# Varying a minibinder against the tail terminator

The target is the tail terminator.

Target sequence: MAHLRTQIFDAVKARLVAIPTFAEPEKVVRGRKGAIRQEKLPALTLTWSDSNEPASMRPSSGPNGEDGYDRSLPLSIVVHLRDDDPELEFDEICVEVEAAMGSDIQLGGLVIEALLESERHFVNNQTGTSLGAGSINYRIAYKTLAADPQQAAL

Starting binder: SKKEEKEIEKAWEKFEKAAEKAAEKLEKELMKGSLPSYPVVWWVSLETPQGKPLALPFTLMAKKSEEEAQKLMEKYRKEAIKGALQ

None of these binders has been made or tested, and all structures and binding effects are computed predictions.

## L56V

L56V brings a predicted gain in affinity. On the binder's second strand, leucine and valine both rest against target A35, while binder E20 gains contact with that same alanine. Valine is shorter and favors strands, so it may seat this edge more snugly. The variant becomes the parent sequence.

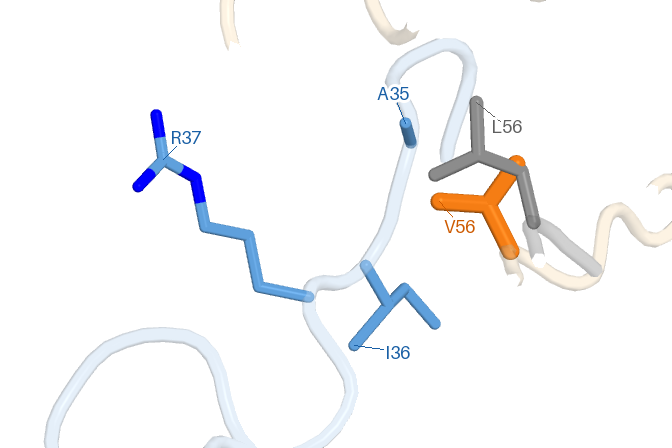
L56V beside target A35, I36 and R37, with the old side chain gray, the new one orange and target residues blue. Each close-up shows one of several predicted models, with close polar atoms joined by dashes; only those that persist from model to model count as bonds in the text.

## E13K

For E13K, predicted binding holds steady. This first-helix position only grazes target R37 with either charge, which may be why the reversal matters little. Binder W12 loses contact with target Q38, and the parent sequence stays.

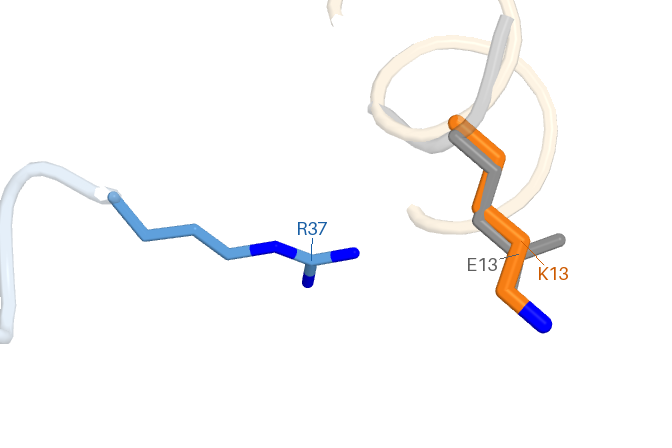
E13K near target R37.

## E20K, P39L, V56I and E66A

With these replacements, the binder is predicted to bind far more weakly than the parent sequence. K20 gives up the glutamate's contacts with target G34 and A35, and A66 cannot keep the salt bridge to target R120. I56 still meets target A35, and L39 keeps target T47 and S49 while adding a backbone hydrogen bond to R120.

Binder S37 also loses its backbone pairing with target S51, and binder T59 its packing against target T45 and V78. The losses are widespread, and no single replacement can be blamed.

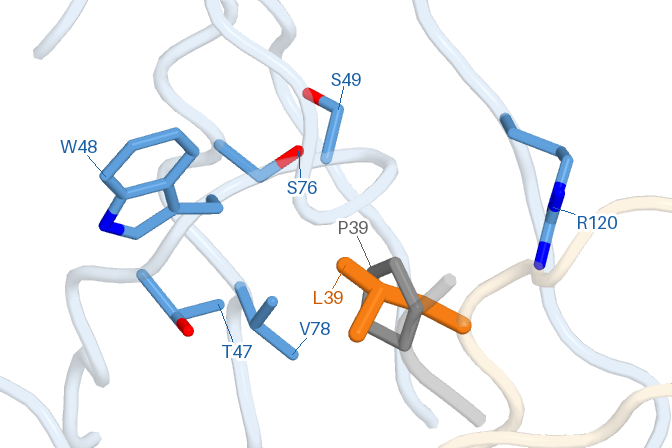
P39L among target T47, S49, V78 and R120.

## E9D, P53Y, F58N and M61I

Relative to the parent sequence, this set sharply lowers predicted affinity. Previously, binder E9 formed a salt bridge with target R37, P53 made a backbone hydrogen bond to target Q38, F58 lay against target G34 and A35, and M61 brushed target T47 and W48. The variant has no reliable modelled placement, so its contacts cannot tell us which change matters.

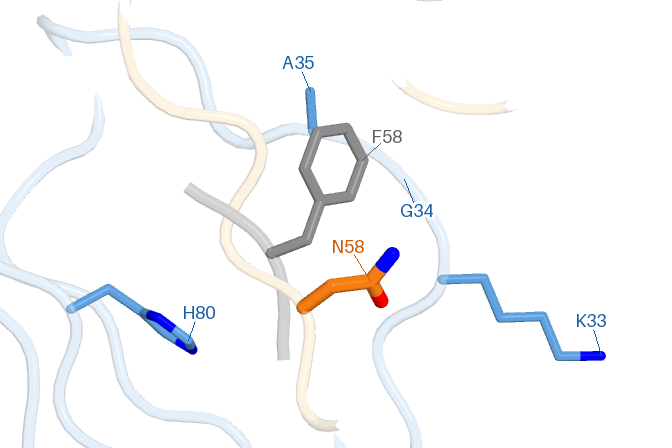
F58N near target K33, G34, A35 and H80.

## E9I

The E9I variant is predicted to bind far worse, and it too cannot be placed on the target with confidence. Isoleucine removes the first-helix charge that paired with target R37, suggesting that this salt bridge helps anchor the binder. The earlier, shorter aspartate might also have paired poorly, though it came with other changes.

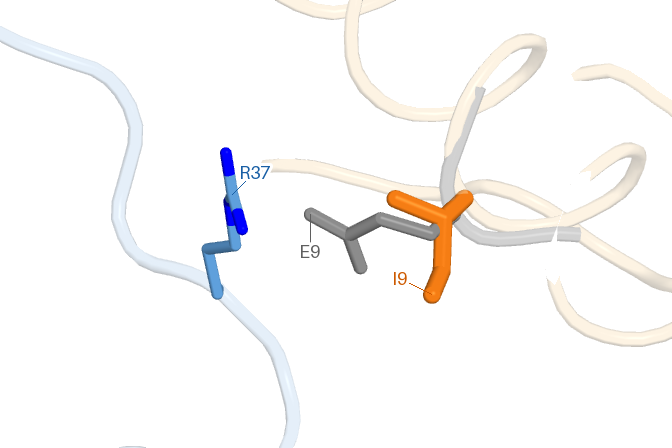
E9I beside target R37.

## P57S

The prediction for P57S is enhanced binding. Proline in the second strand sat against target I36 and H80. Serine keeps the H80 contact, adds a hydrogen bond to it, and pairs its backbone with I36.

Nearby, binder A55 gains backbone pairing and packing with target Q38, and binder V56 reaches I36, although binder E20 slips off target A35. Proline lacks a backbone NH, so replacing it probably lets the strand pair more fully with the target. This variant is the new parent sequence.

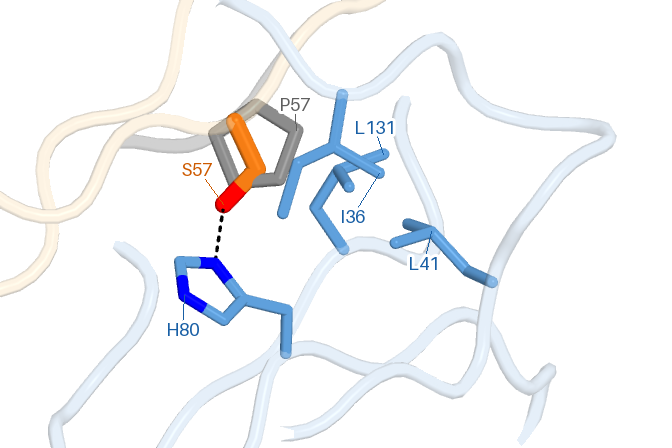
P57S among target I36, L41, H80 and L131.

## T59K

T59K comes with a predicted loss of affinity. The second-strand threonine hydrogen-bonded to target T45 and H80, whereas lysine lies against T45 and V78 and makes neither bond. A short side chain with a hydroxyl seems better matched to these polar neighbors than a long, charged one.

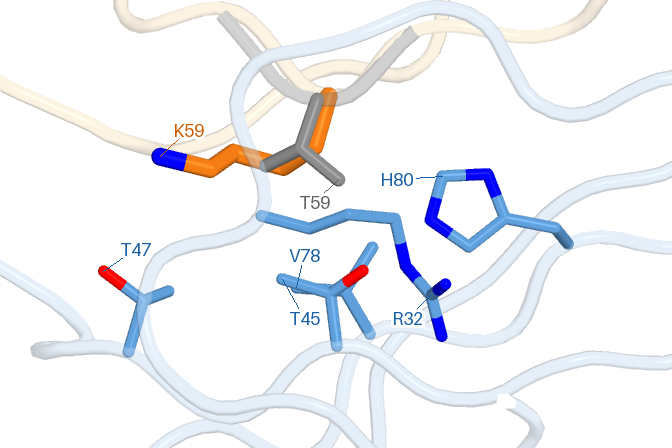
T59K near target T45, V78 and H80.

## W12E, V41W, E66Y and R77S

For this combination, predicted binding is much lower. E12 trades tryptophan's packing against target R37 and Q38 for a salt bridge to R37, but sits near the like charge of target E39. W41 spreads across target H80, N124 and L131 to A133, leaving target F122. Y66 meets F122 but gives up the salt bridge to target R120, and S77 no longer reaches target Q126.

Binder E9 also loses R37, and binder W43 and S45 lose target G132 and Q126, respectively. The new contacts apparently fail to compensate, but the individual effects cannot be separated.

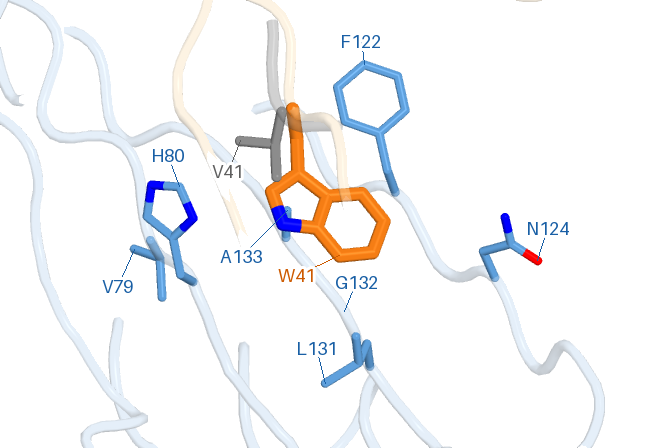
V41W among target H80, F122, N124, L131 and A133.

## P39G

Carrying P39G, the binder is strongly impaired in predicted binding. Proline in the first strand nestled against target T47, S49 and V78, while glycine merely skims target W48. Losing the ring probably both empties this patch and loosens the backbone.

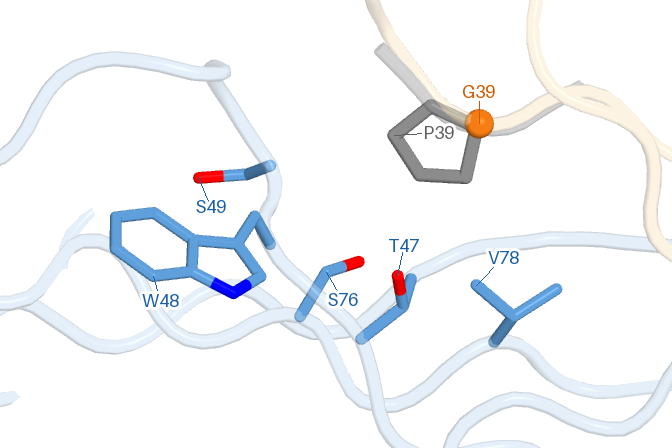
P39G near target T47, W48, S49 and V78.

## E27Y

E27Y keeps predicted affinity about level with the parent sequence, which is retained. The first-helix glutamate formed a salt bridge with target K33, and tyrosine finds no lasting partner. Binder R77 gains a hydrogen bond to target Q126, so the lost bridge may be either minor or offset.

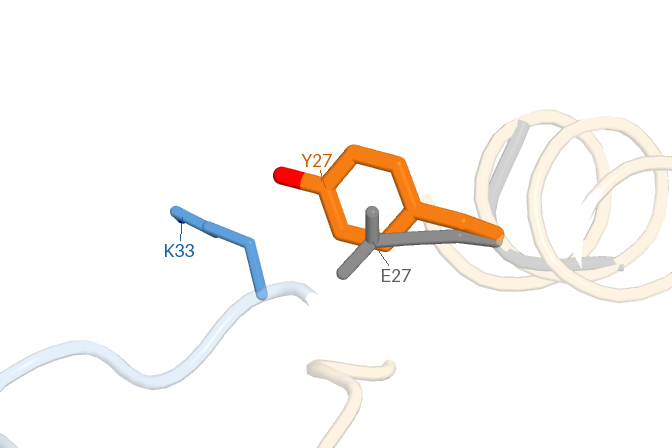
E27Y near target K33.

## A55Q

The A55Q variant is predicted to bind worse. Glutamine keeps alanine's backbone pairing and packing with target Q38, but loses a further hydrogen bond to Q38 and the contact with target L131. Binder S57 also stops packing against target H80. This second-strand site appears to suit a small side chain.

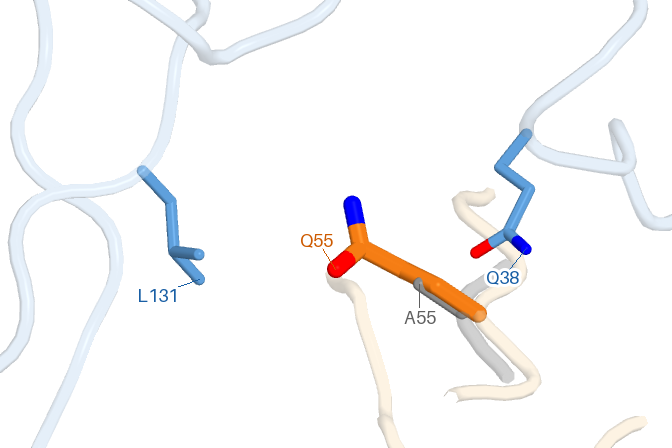
A55Q beside target Q38 and L131.

## A55P

For A55P, the predicted call is greatly reduced binding. Like glutamine, proline retains backbone pairing with target Q38 but loses the additional hydrogen bond and the L131 contact. Binder W12, W43 and S45 also lose their contacts with target Q38, G132 and Q126, respectively. Proline's rigid ring and missing NH may explain why it fares worse than glutamine.

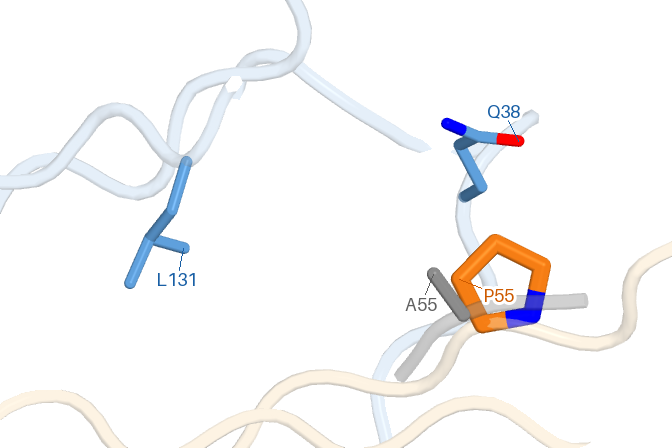
A55P beside target Q38 and L131.

## S34D, L46I, P53K and G83A

Together, these replacements have little predicted effect on affinity. Binder positions 34, 46 and 83 have no stable target contact before or after. K53 keeps proline's backbone hydrogen bond to target Q38 and adds a salt bridge to target D83, while binder W43 and S45 lose target G132 and Q126. Gains and losses may cancel, and the parent sequence stays.

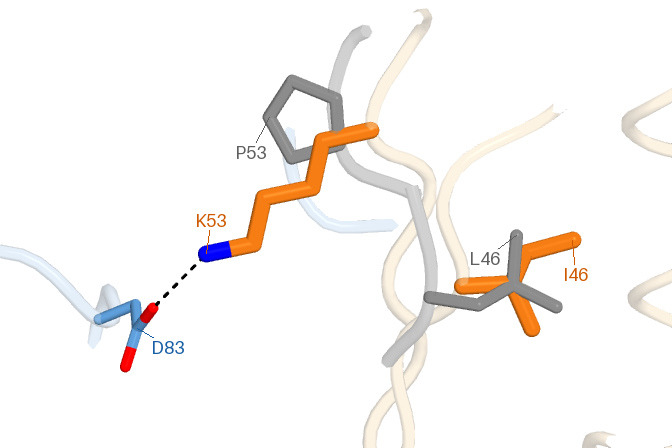
P53K and L46I, shown with target D83.

## W12Y, E20R, P36A and L54A

For this set, predicted binding is about the same. Y12 keeps tryptophan's contact with target R37 and exchanges target Q38 for packing and a hydrogen bond with target E39. Binder positions 20, 36 and 54 have at most glancing contacts in either version.

Binder T59 gains target R32, while binder P39, W43 and S57 lose packing against target T47, G132 and H80, respectively. The rearrangement offers no clear advantage and is not carried forward.

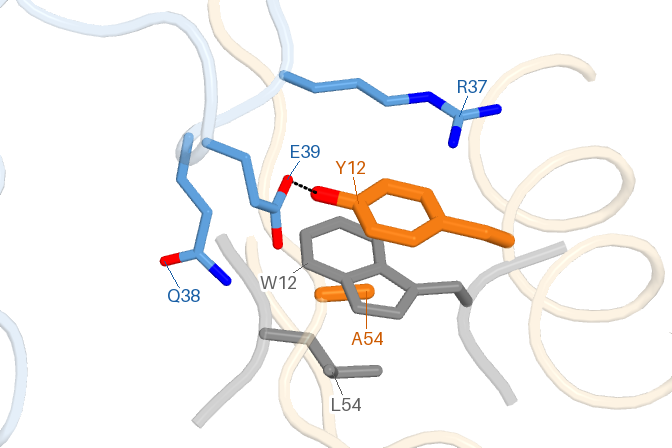
W12Y and L54A near target R37, Q38 and E39.

## S57Y

With S57Y, the binder is predicted to be far weaker than the parent sequence. Tyrosine keeps the backbone pairing with target I36, presses against target L41, H80 and L131, and hydrogen-bonds to the backbone of target L81 and G132. However, serine's hydrogen bond to H80 disappears, as does the bond from binder S45 to target Q126. Despite its extra contacts, the ring may be too bulky for this site.

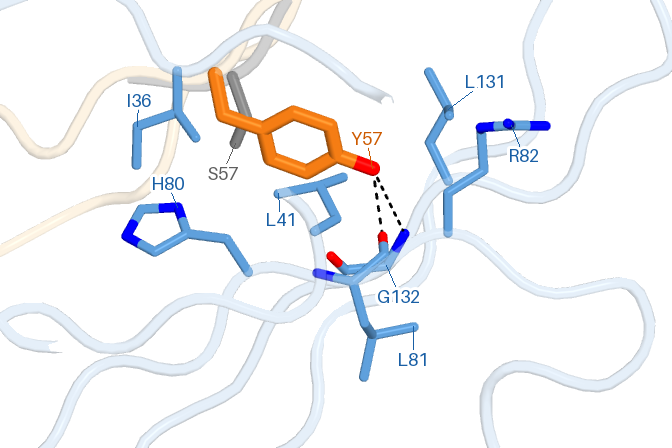
S57Y among target I36, L41, H80, L81, L131 and G132.

## Y38R, W43Q, L46M and M61T

Against the parent sequence, this combination raises predicted affinity. In the first strand, W43 lay across target N124 and L131 to A133. Glutamine keeps L131 and hydrogen-bonds to N124 and the backbone of G132.

R38 replaces a faint contact with target S49 and sits near the like charge of target R120. Position 46 stays clear of the target, and T61 drops methionine's marginal contacts. The Q43 hydrogen bonds are a plausible source of the gain, but no variant isolates them. All of these replacements are carried forward.

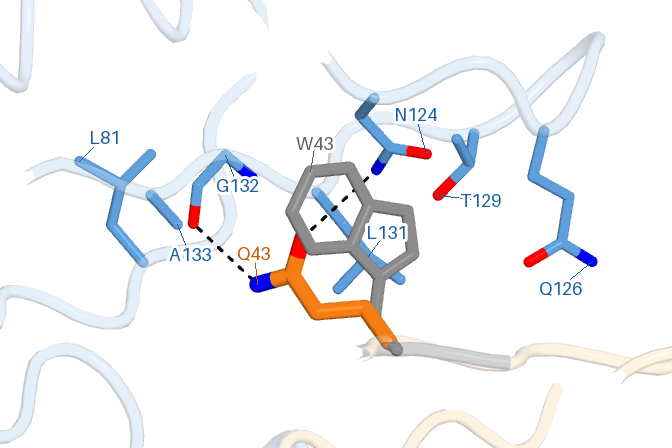
W43Q among target N124, L131, G132 and A133.

## The final design

The best design combines L56V, P57S, Y38R, W43Q, L46M and M61T. It is predicted to bind far better than the starting binder, with a confidently modelled interface.

Final sequence: SKKEEKEIEKAWEKFEKAAEKAAEKLEKELMKGSLPSRPVVWQVSMETPQGKPLAVSFTLTAKKSEEEAQKLMEKYRKEAIKGALQ

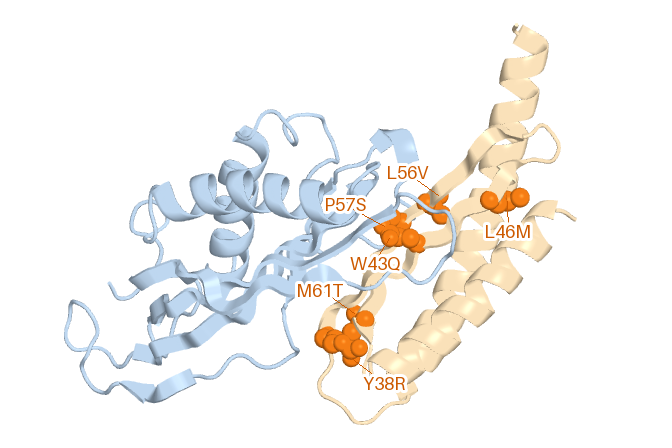
The final complex, with the target pale blue, the binder pale orange and side chains that differ from the start as orange spheres.

## What this target wants from a binder

The predictions favor a second strand that pairs its backbone with target I36 and Q38 and carries compact side chains. That means alanine at binder position 55 beside target L131, valine at 56 against target A35, and the hydroxyls of S57 and T59 bonding to target H80, with T59 also reaching target T45.

In the binder's first helix, they favor glutamate at 9 facing target R37, accompanied by E16 and an aromatic residue at 12. In the first strand, they favor proline at 39 against target T47, S49 and V78. The best model also has binder V41 against target H80 and F122, Q43 bonding to target N124 and G132, and E66 paired with target R120, though these positions were only changed in groups.

The predictions argue against isoleucine at binder position 9, glycine at 39, glutamine or proline at 55, proline or a bulky aromatic at 57, and lysine at 59. Positions 13 and 27 appear more tolerant. Extra contacts alone do not ensure better predicted binding, especially when they displace well-placed hydrogen bonds.